# Shaping a nanobody against a GNAT acetyltransferase

How does a binder grip a surface where nonpolar side chains lie among lysines, glutamates and glutamines? Covering nonpolar atoms is generally favorable, but any polar group that loses its water needs a new partner. This site on a GNAT family acetyltransferase from Bacillaceae poses that problem to a 117-residue nanobody. All structures here are computed, as is every verdict on whether a substitution helps, harms or preserves binding; nothing is measured.

Target sequence: MSYVIKKEVPSFEQFAALHEASGLHKSKKGNYTKEQLFEAAANSWFRVGIYDNEQLIAFGRMISDGIYQALICDVMVDPSYQNKGLGKQIIQELLTKCQESGIESIQLFAAKGKHHFYKKLGFQEREEDAPGMSLVM

Starting nanobody: QLQLVESGGGLVQAGGSLRLSCTASGSSFAMGWFRQGPGKEREFVAVIYIVLELTYYVDSVKGRFTISRDNAKNTLYLQMNSLKSEDTAVYYCAAKKNSGAREFEYWGKGTRVTVSS

Computed backbone of the complex, before any changes:
């Protein structure tokens, strides 16, 4: 593999560049600055990044109680590096951490248009009569 | 309806090697190996998550056992090297058909492995 996988927190500049390139900010509404979003990522229970030299080209993180549940957040792949299996690699690293920690309940909210990607990896949609629920303050 | 048939068990000297096979009648989300030694409870040995291409092992077999799969043949393997008397057990192939299952649902009848000194 020519890319490097790291579990340390990226620099703010690396994170911000990937976040902007991925367009993830366009799918969420809120008043959070890129600095606040980076701080959330840096303080996550676990994160993983894939690098091409000094450029962060894929990223993912998890919120977890460290015991039985984890929520996967901010899975991002640089559009210039699509179709190289980087999203799958991020998920593989996150799931390995869950296995090592004894966490069996792994959840996520798929971005618009991304549910097929996660279904192919074995994630299942919730039942129709037990949907996910959300509230915007 | 998923059927699992193990083979490859036998008698082997300590330090030796053995390869177990498990042929499955269809596809699954995960396949694994469990074992039950004399007077002991059944314990996890290894698992492969097929689409994810992830494998995990119980600590006592890491570095000695390798789980693998031949997708074309729907056949799961367990390569067991550097065998110890403590590895003596009936080895069971198991499968989860779908990711929603909390436990392995399908089980073979087992194949006996005896490690002699």
């Amino acid at each position: 593999m020519s890319y490097v996988i790291k579990k340390e927190v990226p620099s703010f500049e690396q994170f911000a560049a990937l976040h902007e390139a991925s367009g993830l900010h366009k799918s969420k509404k809120g008043n959070y600055t890129k600095e606040q979003l980076f701080e959330a990522a840096a303080n996550s229970w676990f994160r993983v990044g894939i690098y091409d030299n000094e450029q962060l080209i894929a990223f993912g993180r998890m919120i977890s109680d460290g015991i039985y549940q984890a929520l996967i957040c901010d899975v991002m792949v640089d559009p210039s590096y699509q179709n190289k299996g980087l999203g799958k690699q991020i998920i593989q690293e996150l799931l390995t951490k869950c296995q090592e920690s004894g966490i069996e309940s792994i959840q996520l909210f798929a971005a618009k248009g991304k549910h097929h990607f996660y279904k192919k990896l074995g994630f299942q949609e919730r039942e129709e009569d037990a949907p996910g629920m959300s509230l915007v303050m | 309806q998923l059927q699992l048939v193990e083979s490859g068990g036998g008698l082997v000297q300590a330090g030796g090697s053995l390869r177990l096979s498990c042929t499955a009648s269809g596809s699954s989300f995960a396949m694994g190996w469990f074992r039950q030694g004399p007077g002991k409870e059944r314990e996890f040995v290894a698992v492969i998550y097929i689409v994810l291409e992830l494998t995990y092992y119980v600590d006592s077999v890491k570095g000695r056992f390798t789980i693998s799969r031949d997708n074309a043949k729907n056949t799961l393997y367990l390569q067991m090297n550097s065998l110890k008397s403590e590895d003596t057990a009936v080895y069971y192939c198991a499968a989860k058909k779908n990711s929603g299952a909390r436990e392995f649902e399908y089980w073979g009848k087992g194949t006996r492995v005896t490690v002699s000194s």

Numbering runs sequentially along each chain, without an antibody scheme. The site includes the target's helical residues Lys88, Ile91, Gln92, Leu95, Thr96, Gln99, Lys120 and Leu121, and loop residues from Gly122 to Glu127. Each mutant is made from and compared with the template, the best design so far, beginning with the starting nanobody.

## p.Tyr49Gln

The binder's Tyr49 only grazes target Gln99. What happens when glutamine replaces it?

The mutant is predicted to bind far worse, and the template stands. It cannot be placed reliably on the target, so contacts offer no explanation. The nonpolar bulk of tyrosine may support the binder's own loop.

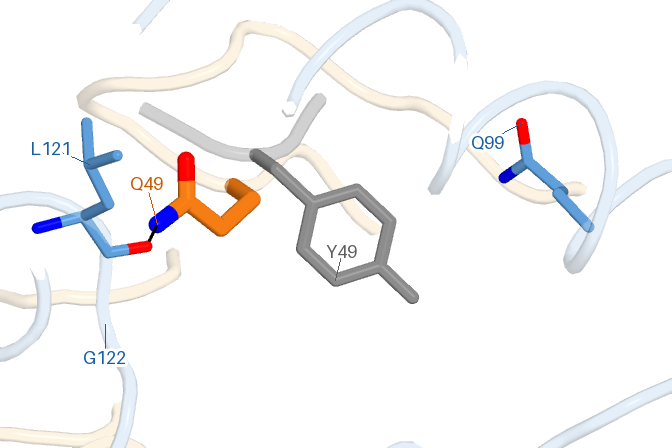
Close-up of p.Tyr49Gln, with the old side chain gray, the new one orange, and target Gln99, Leu121 and Gly122 blue. The close-ups each come from a single predicted structure, whose polar contacts are dashed; the text counts only contacts that most of the models share.

## p.Ser28Ala

Binder Ser28 has no lasting contact with the target. What does removing its hydroxyl do?

The mutant scores about level with the template and is not kept. Ala28 also stays clear of the target, which probably explains the tolerance. A salt bridge appears between binder Arg102 and target Glu104, without evident benefit.

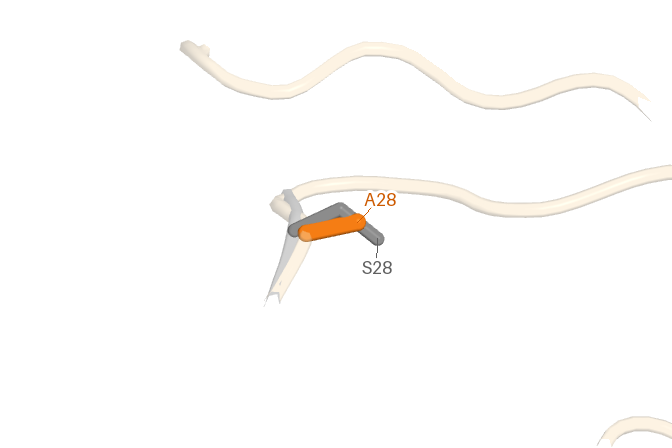
Close-up of p.Ser28Ala, with no target residue near enough to draw.

## p.Tyr49Ile

How does isoleucine fare in place of binder Tyr49, with its light touch on target Gln99?

Predicted binding is essentially unchanged, and tyrosine stays. Ile49 makes no persistent target contact. Since isoleucine serves where glutamine does not, this position seems to need hydrophobic character more than a ring.

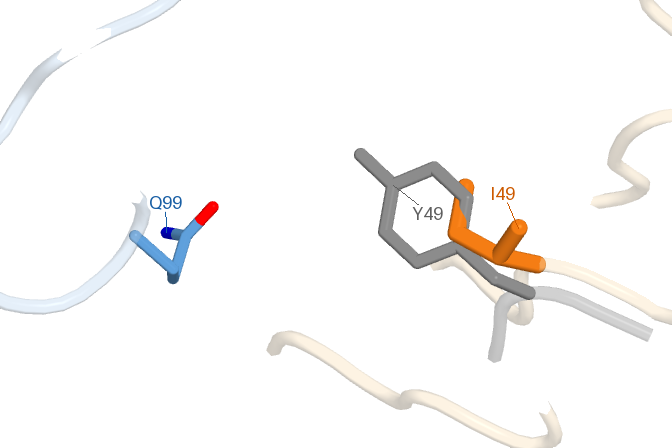
The p.Tyr49Ile substitution, shown with target Gln99.

## p.Glu53Asp and p.Thr55Pro

Binder Glu53 forms a salt bridge with target Lys88, while binder Thr55 has no regular partner on the target. What follows from shortening the acid and introducing proline together?

The pair is predicted to destabilize the complex and is dropped. No dependable binding geometry emerges. Aspartate may fall short of the lysine, or proline may strain the backbone, but the two effects cannot be separated.

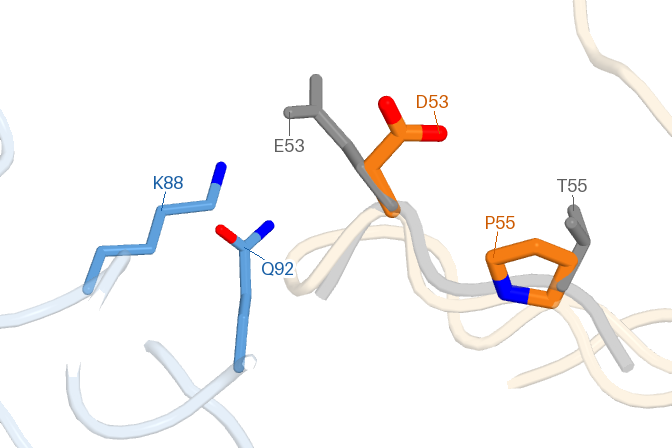
The p.Glu53Asp and p.Thr55Pro substitutions, with target Lys88 and Gln92.

## p.Leu52Ile

Binder Leu52 rests against target Leu95 and Leu121, and its backbone hydrogen-bonds to target Gln92. How does its isomer compare?

Isoleucine scores below the template, so leucine remains. The mutant's placement is too uncertain to read contacts from. Branching closer to the backbone may fit poorly in this particular version of the loop.

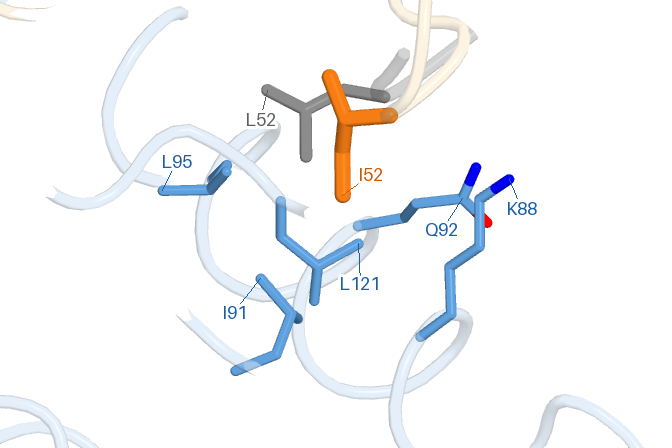
Close-up of p.Leu52Ile among target Lys88, Ile91, Gln92, Leu95 and Leu121.

## p.Tyr56Arg

Binder Tyr56 lies against target Thr96 and Gln99 and hydrogen-bonds to that threonine. What does arginine do here?

It leaves predicted binding about the same and is not adopted. Arg56 merely brushes Gln99, so the contacts do not explain the tolerance. Its long chain and flat guanidinium group might partly stand in for a ring.

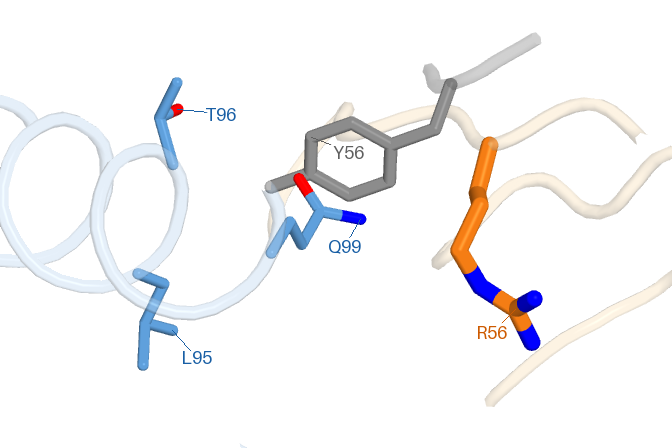
The p.Tyr56Arg substitution beside target Leu95, Thr96 and Gln99.

## p.Gly100Leu

Binder Gly100 hydrogen-bonds through its backbone to target Gln124. What comes of giving it a leucine side chain?

The mutant is predicted to bind better and becomes the template. Leu100 trades that hydrogen bond for packing against Gln124. The same glutamine also gains contact with binder Asn98 and a backbone hydrogen bond with binder Ser99. Leucine plausibly covers the glutamine's methylene groups while steadying a loop that glycine leaves flexible.

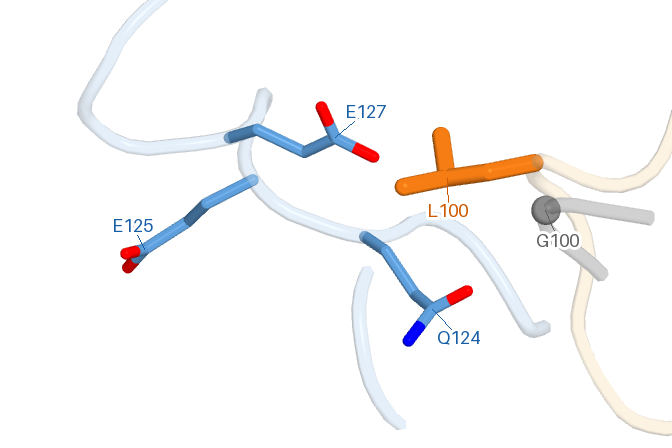
Close-up of p.Gly100Leu with target Gln124, Glu125 and Glu127.

## p.Glu53Tyr and p.Tyr56His

Binder Glu53 pairs with target Lys88, and binder Tyr56 covers target Thr96 and Gln99. What if they become tyrosine and histidine, respectively?

This mutant scores far below the template, and neither substitution is retained. It has no trustworthy modelled position on the target. Losing the negative charge could be costly, as could the smaller, more polar ring at 56, but neither is tested alone.

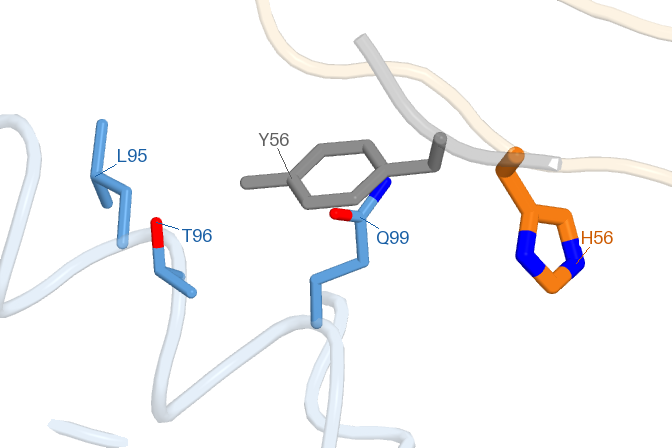
The p.Tyr56His substitution, with target Leu95, Thr96 and Gln99.

## p.Tyr56Gln

What happens if glutamine alone replaces binder Tyr56 over target Thr96 and Gln99?

The substitution is predicted to destabilize the complex greatly and is discarded. Gln56 keeps only a faint contact with Gln99, and binder Ser99 loses its backbone hydrogen bond to target Gln124. A small polar amide probably covers this helix poorly. Arginine gives up the same local contacts without penalty, however, so that loss is not the whole explanation.

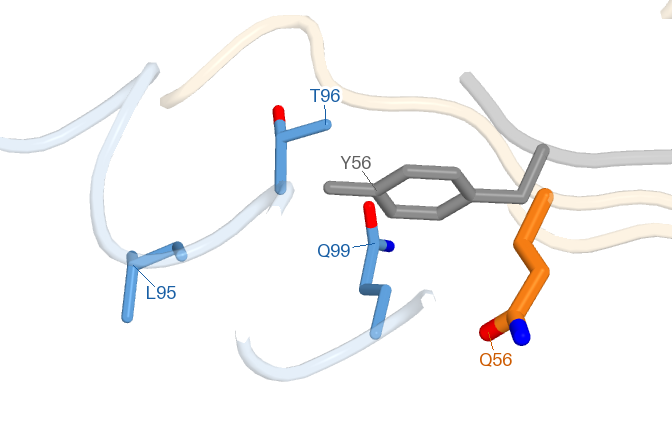
Close-up of p.Tyr56Gln beside target Leu95, Thr96 and Gln99.

## p.Leu52Thr

Binder Leu52 touches target Leu95 and Leu121, with a backbone hydrogen bond to target Gln92. How does threonine perform in its place?

Far worse binding is predicted, and the template is unchanged. The mutant settles into no reliable arrangement with the target. Threonine is shorter and carries a hydroxyl, both likely drawbacks against a hydrophobic patch.

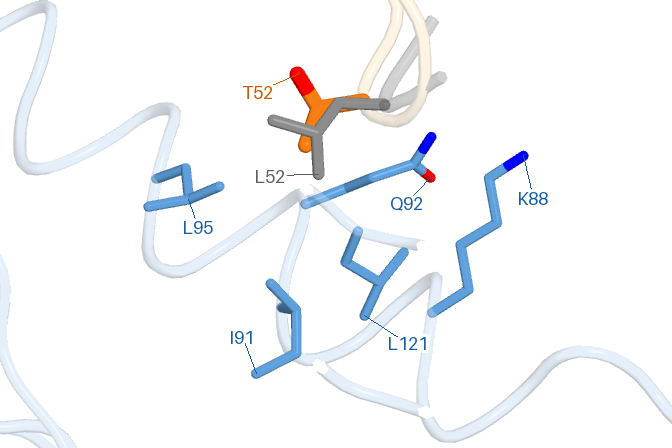
The p.Leu52Thr substitution among target Lys88, Ile91, Gln92, Leu95 and Leu121.

## p.Val51Ala

Binder Val51 leans on target Leu121, and its backbone hydrogen-bonds to target Lys88. What is the effect of trimming it to alanine?

The substitution is predicted to stabilize the complex, and Ala51 joins Leu100 in the template. Both interactions persist, so the contacts do not account for the gain. A smaller side chain may let the loop sit with less crowding.

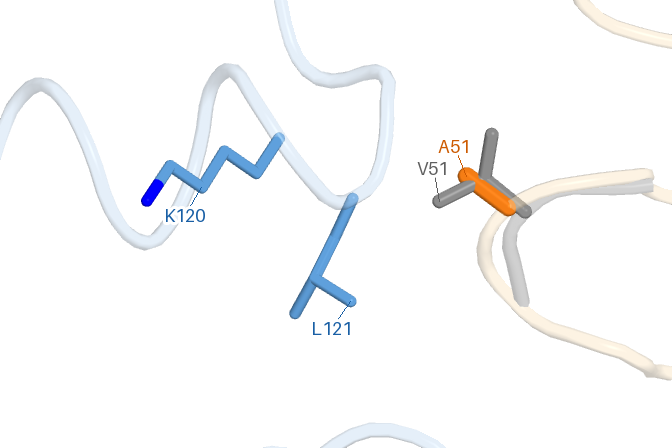
Close-up of p.Val51Ala with target Lys120 and Leu121.

## p.Leu52Ile and p.Tyr56Phe

Binder Leu52 meets target Gln92, Leu95 and Leu121, while binder Tyr56 lies on target Thr96 and Gln99, hydrogen-bonding to the former. What results from combining isoleucine at 52 with phenylalanine at 56?

The mutant scores above the template, and both substitutions are carried forward. Ile52 nestles against target Ile91, Gln92 and Leu121 and keeps its backbone hydrogen bond, although binder Ala51 loses its own to target Lys88. Phe56 preserves the ring's packing without the hydroxyl, suggesting that the hydrogen bond to Thr96 is dispensable. This mutant alone cannot assign credit to either substitution.

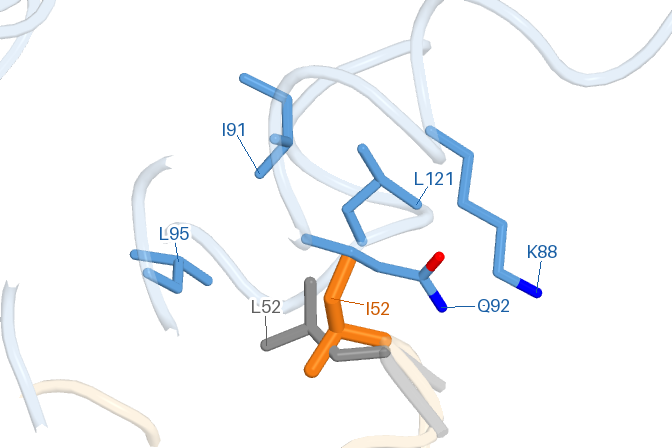
The p.Leu52Ile substitution, with target Lys88, Ile91, Gln92, Leu95 and Leu121.

## p.Phe56Gln

Binder Phe56 now covers target Thr96 and Gln99. How does glutamine compare in this setting?

The mutant is predicted to bind worse, so phenylalanine stays. Gln56 again only skims Gln99. Glutamine falls behind both tyrosine and phenylalanine, which suggests that a broad, flat side chain suits this part of the helix.

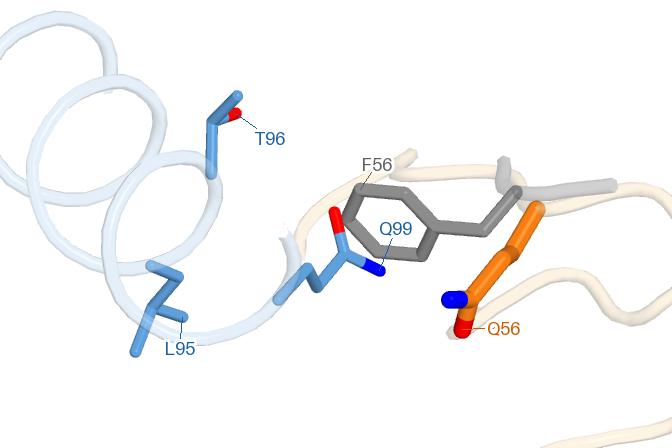
Close-up of p.Phe56Gln with target Leu95, Thr96 and Gln99.

## p.Glu53Phe

Binder Glu53 lies along target Lys88 and forms a salt bridge with it. What does exchanging the acid for phenylalanine do?

The exchange is predicted to destabilize the complex and is not kept. Phe53 makes a backbone hydrogen bond to target Gln92 but no longer engages Lys88. The lost charge pairing is the likely cost.

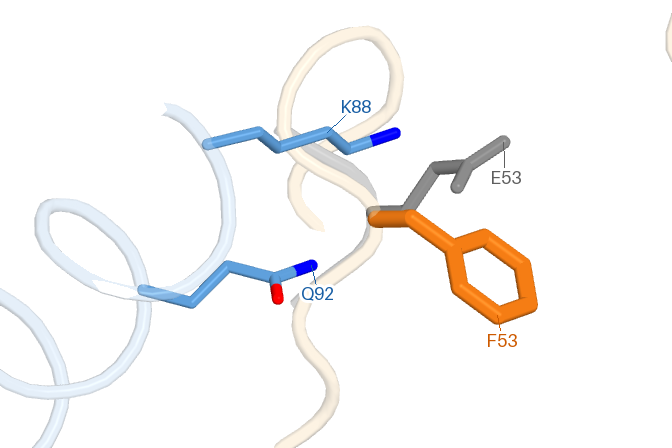
The p.Glu53Phe substitution beside target Lys88 and Gln92.

## p.Ile52Leu

Binder Ile52 contacts target Ile91, Gln92 and Leu121. What happens when leucine returns while Phe56 remains?

The two designs score about alike, and the template keeps isoleucine. Leu52 again rests on target Leu95 and Leu121, and binder Ala51 recovers its backbone hydrogen bond to target Lys88. With the isomers equivalent here, p.Tyr56Phe probably supplies the gain of the earlier pair. Isoleucine's penalty in the starting nanobody appears to depend on the surrounding sequence.

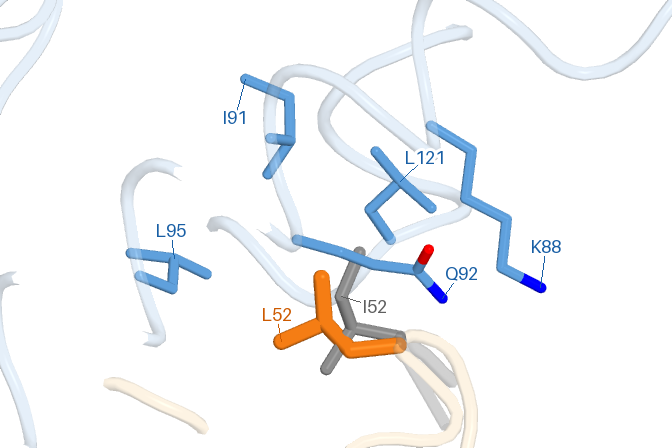
Close-up of p.Ile52Leu among target Lys88, Ile91, Gln92, Leu95 and Leu121.

## p.Phe29Tyr

Binder Phe29 sits against target Gly122. What does adding a hydroxyl to its ring do?

Predicted binding holds roughly steady, and Phe29 is retained. Tyr29 makes the same contact. Glycine leaves the target backbone accessible, and either ring seems able to cover it.

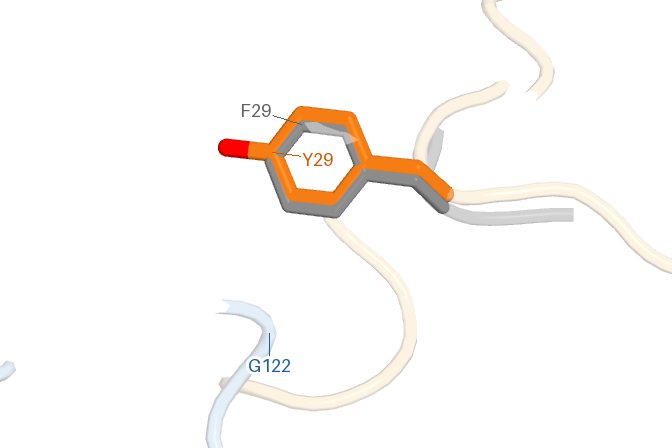
The p.Phe29Tyr substitution, with target Gly122.

## The resulting nanobody

The best design overall carries p.Val51Ala, p.Leu52Ile, p.Tyr56Phe and p.Gly100Leu. It is predicted to bind far better than the starting nanobody, and its interface is modelled with confidence.

Final sequence: QLQLVESGGGLVQAGGSLRLSCTASGSSFAMGWFRQGPGKEREFVAVIYIAIELTFYVDSVKGRFTISRDNAKNTLYLQMNSLKSEDTAVYYCAAKKNSLAREFEYWGKGTRVTVSS

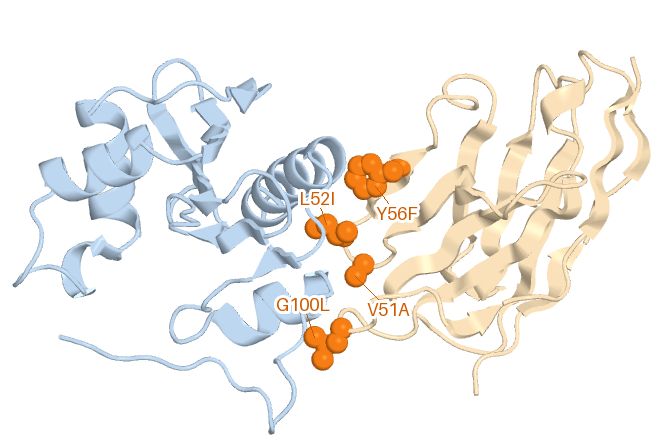
The whole final complex, with the target pale blue, the binder pale orange, and side chains that differ from the start as orange spheres.

## What this target wants from a binder

Against the target's helices, the predictions favor hydrophobic side chains alongside one acid. Binder position 52 takes leucine or, in a suitable background, isoleucine for the patch formed by target Ile91, Leu95 and Leu121. Alanine is preferred to valine at 51, glutamate at 53 pairs with target Lys88, and phenylalanine at 56 covers target Thr96 and Gln99. Binder Leu54 also rests on target Gln92 and Leu95, though no mutant tests it.

Along the target's loop, they favor leucine over glycine at binder position 100, where it meets target Gln124 and Glu127 in the final design. Binder Asn98 also touches Gln124, while binder Ser99 hydrogen-bonds to the target backbone at Gly122 and Gln124. Either phenylalanine or tyrosine serves at binder position 29.

The predictions argue against glutamine at binder positions 49 and 56, threonine at 52, and giving up the glutamate at 53. Proline at 55 and histidine at 56 are suspect, but each appears only together with a substitution of that glutamate.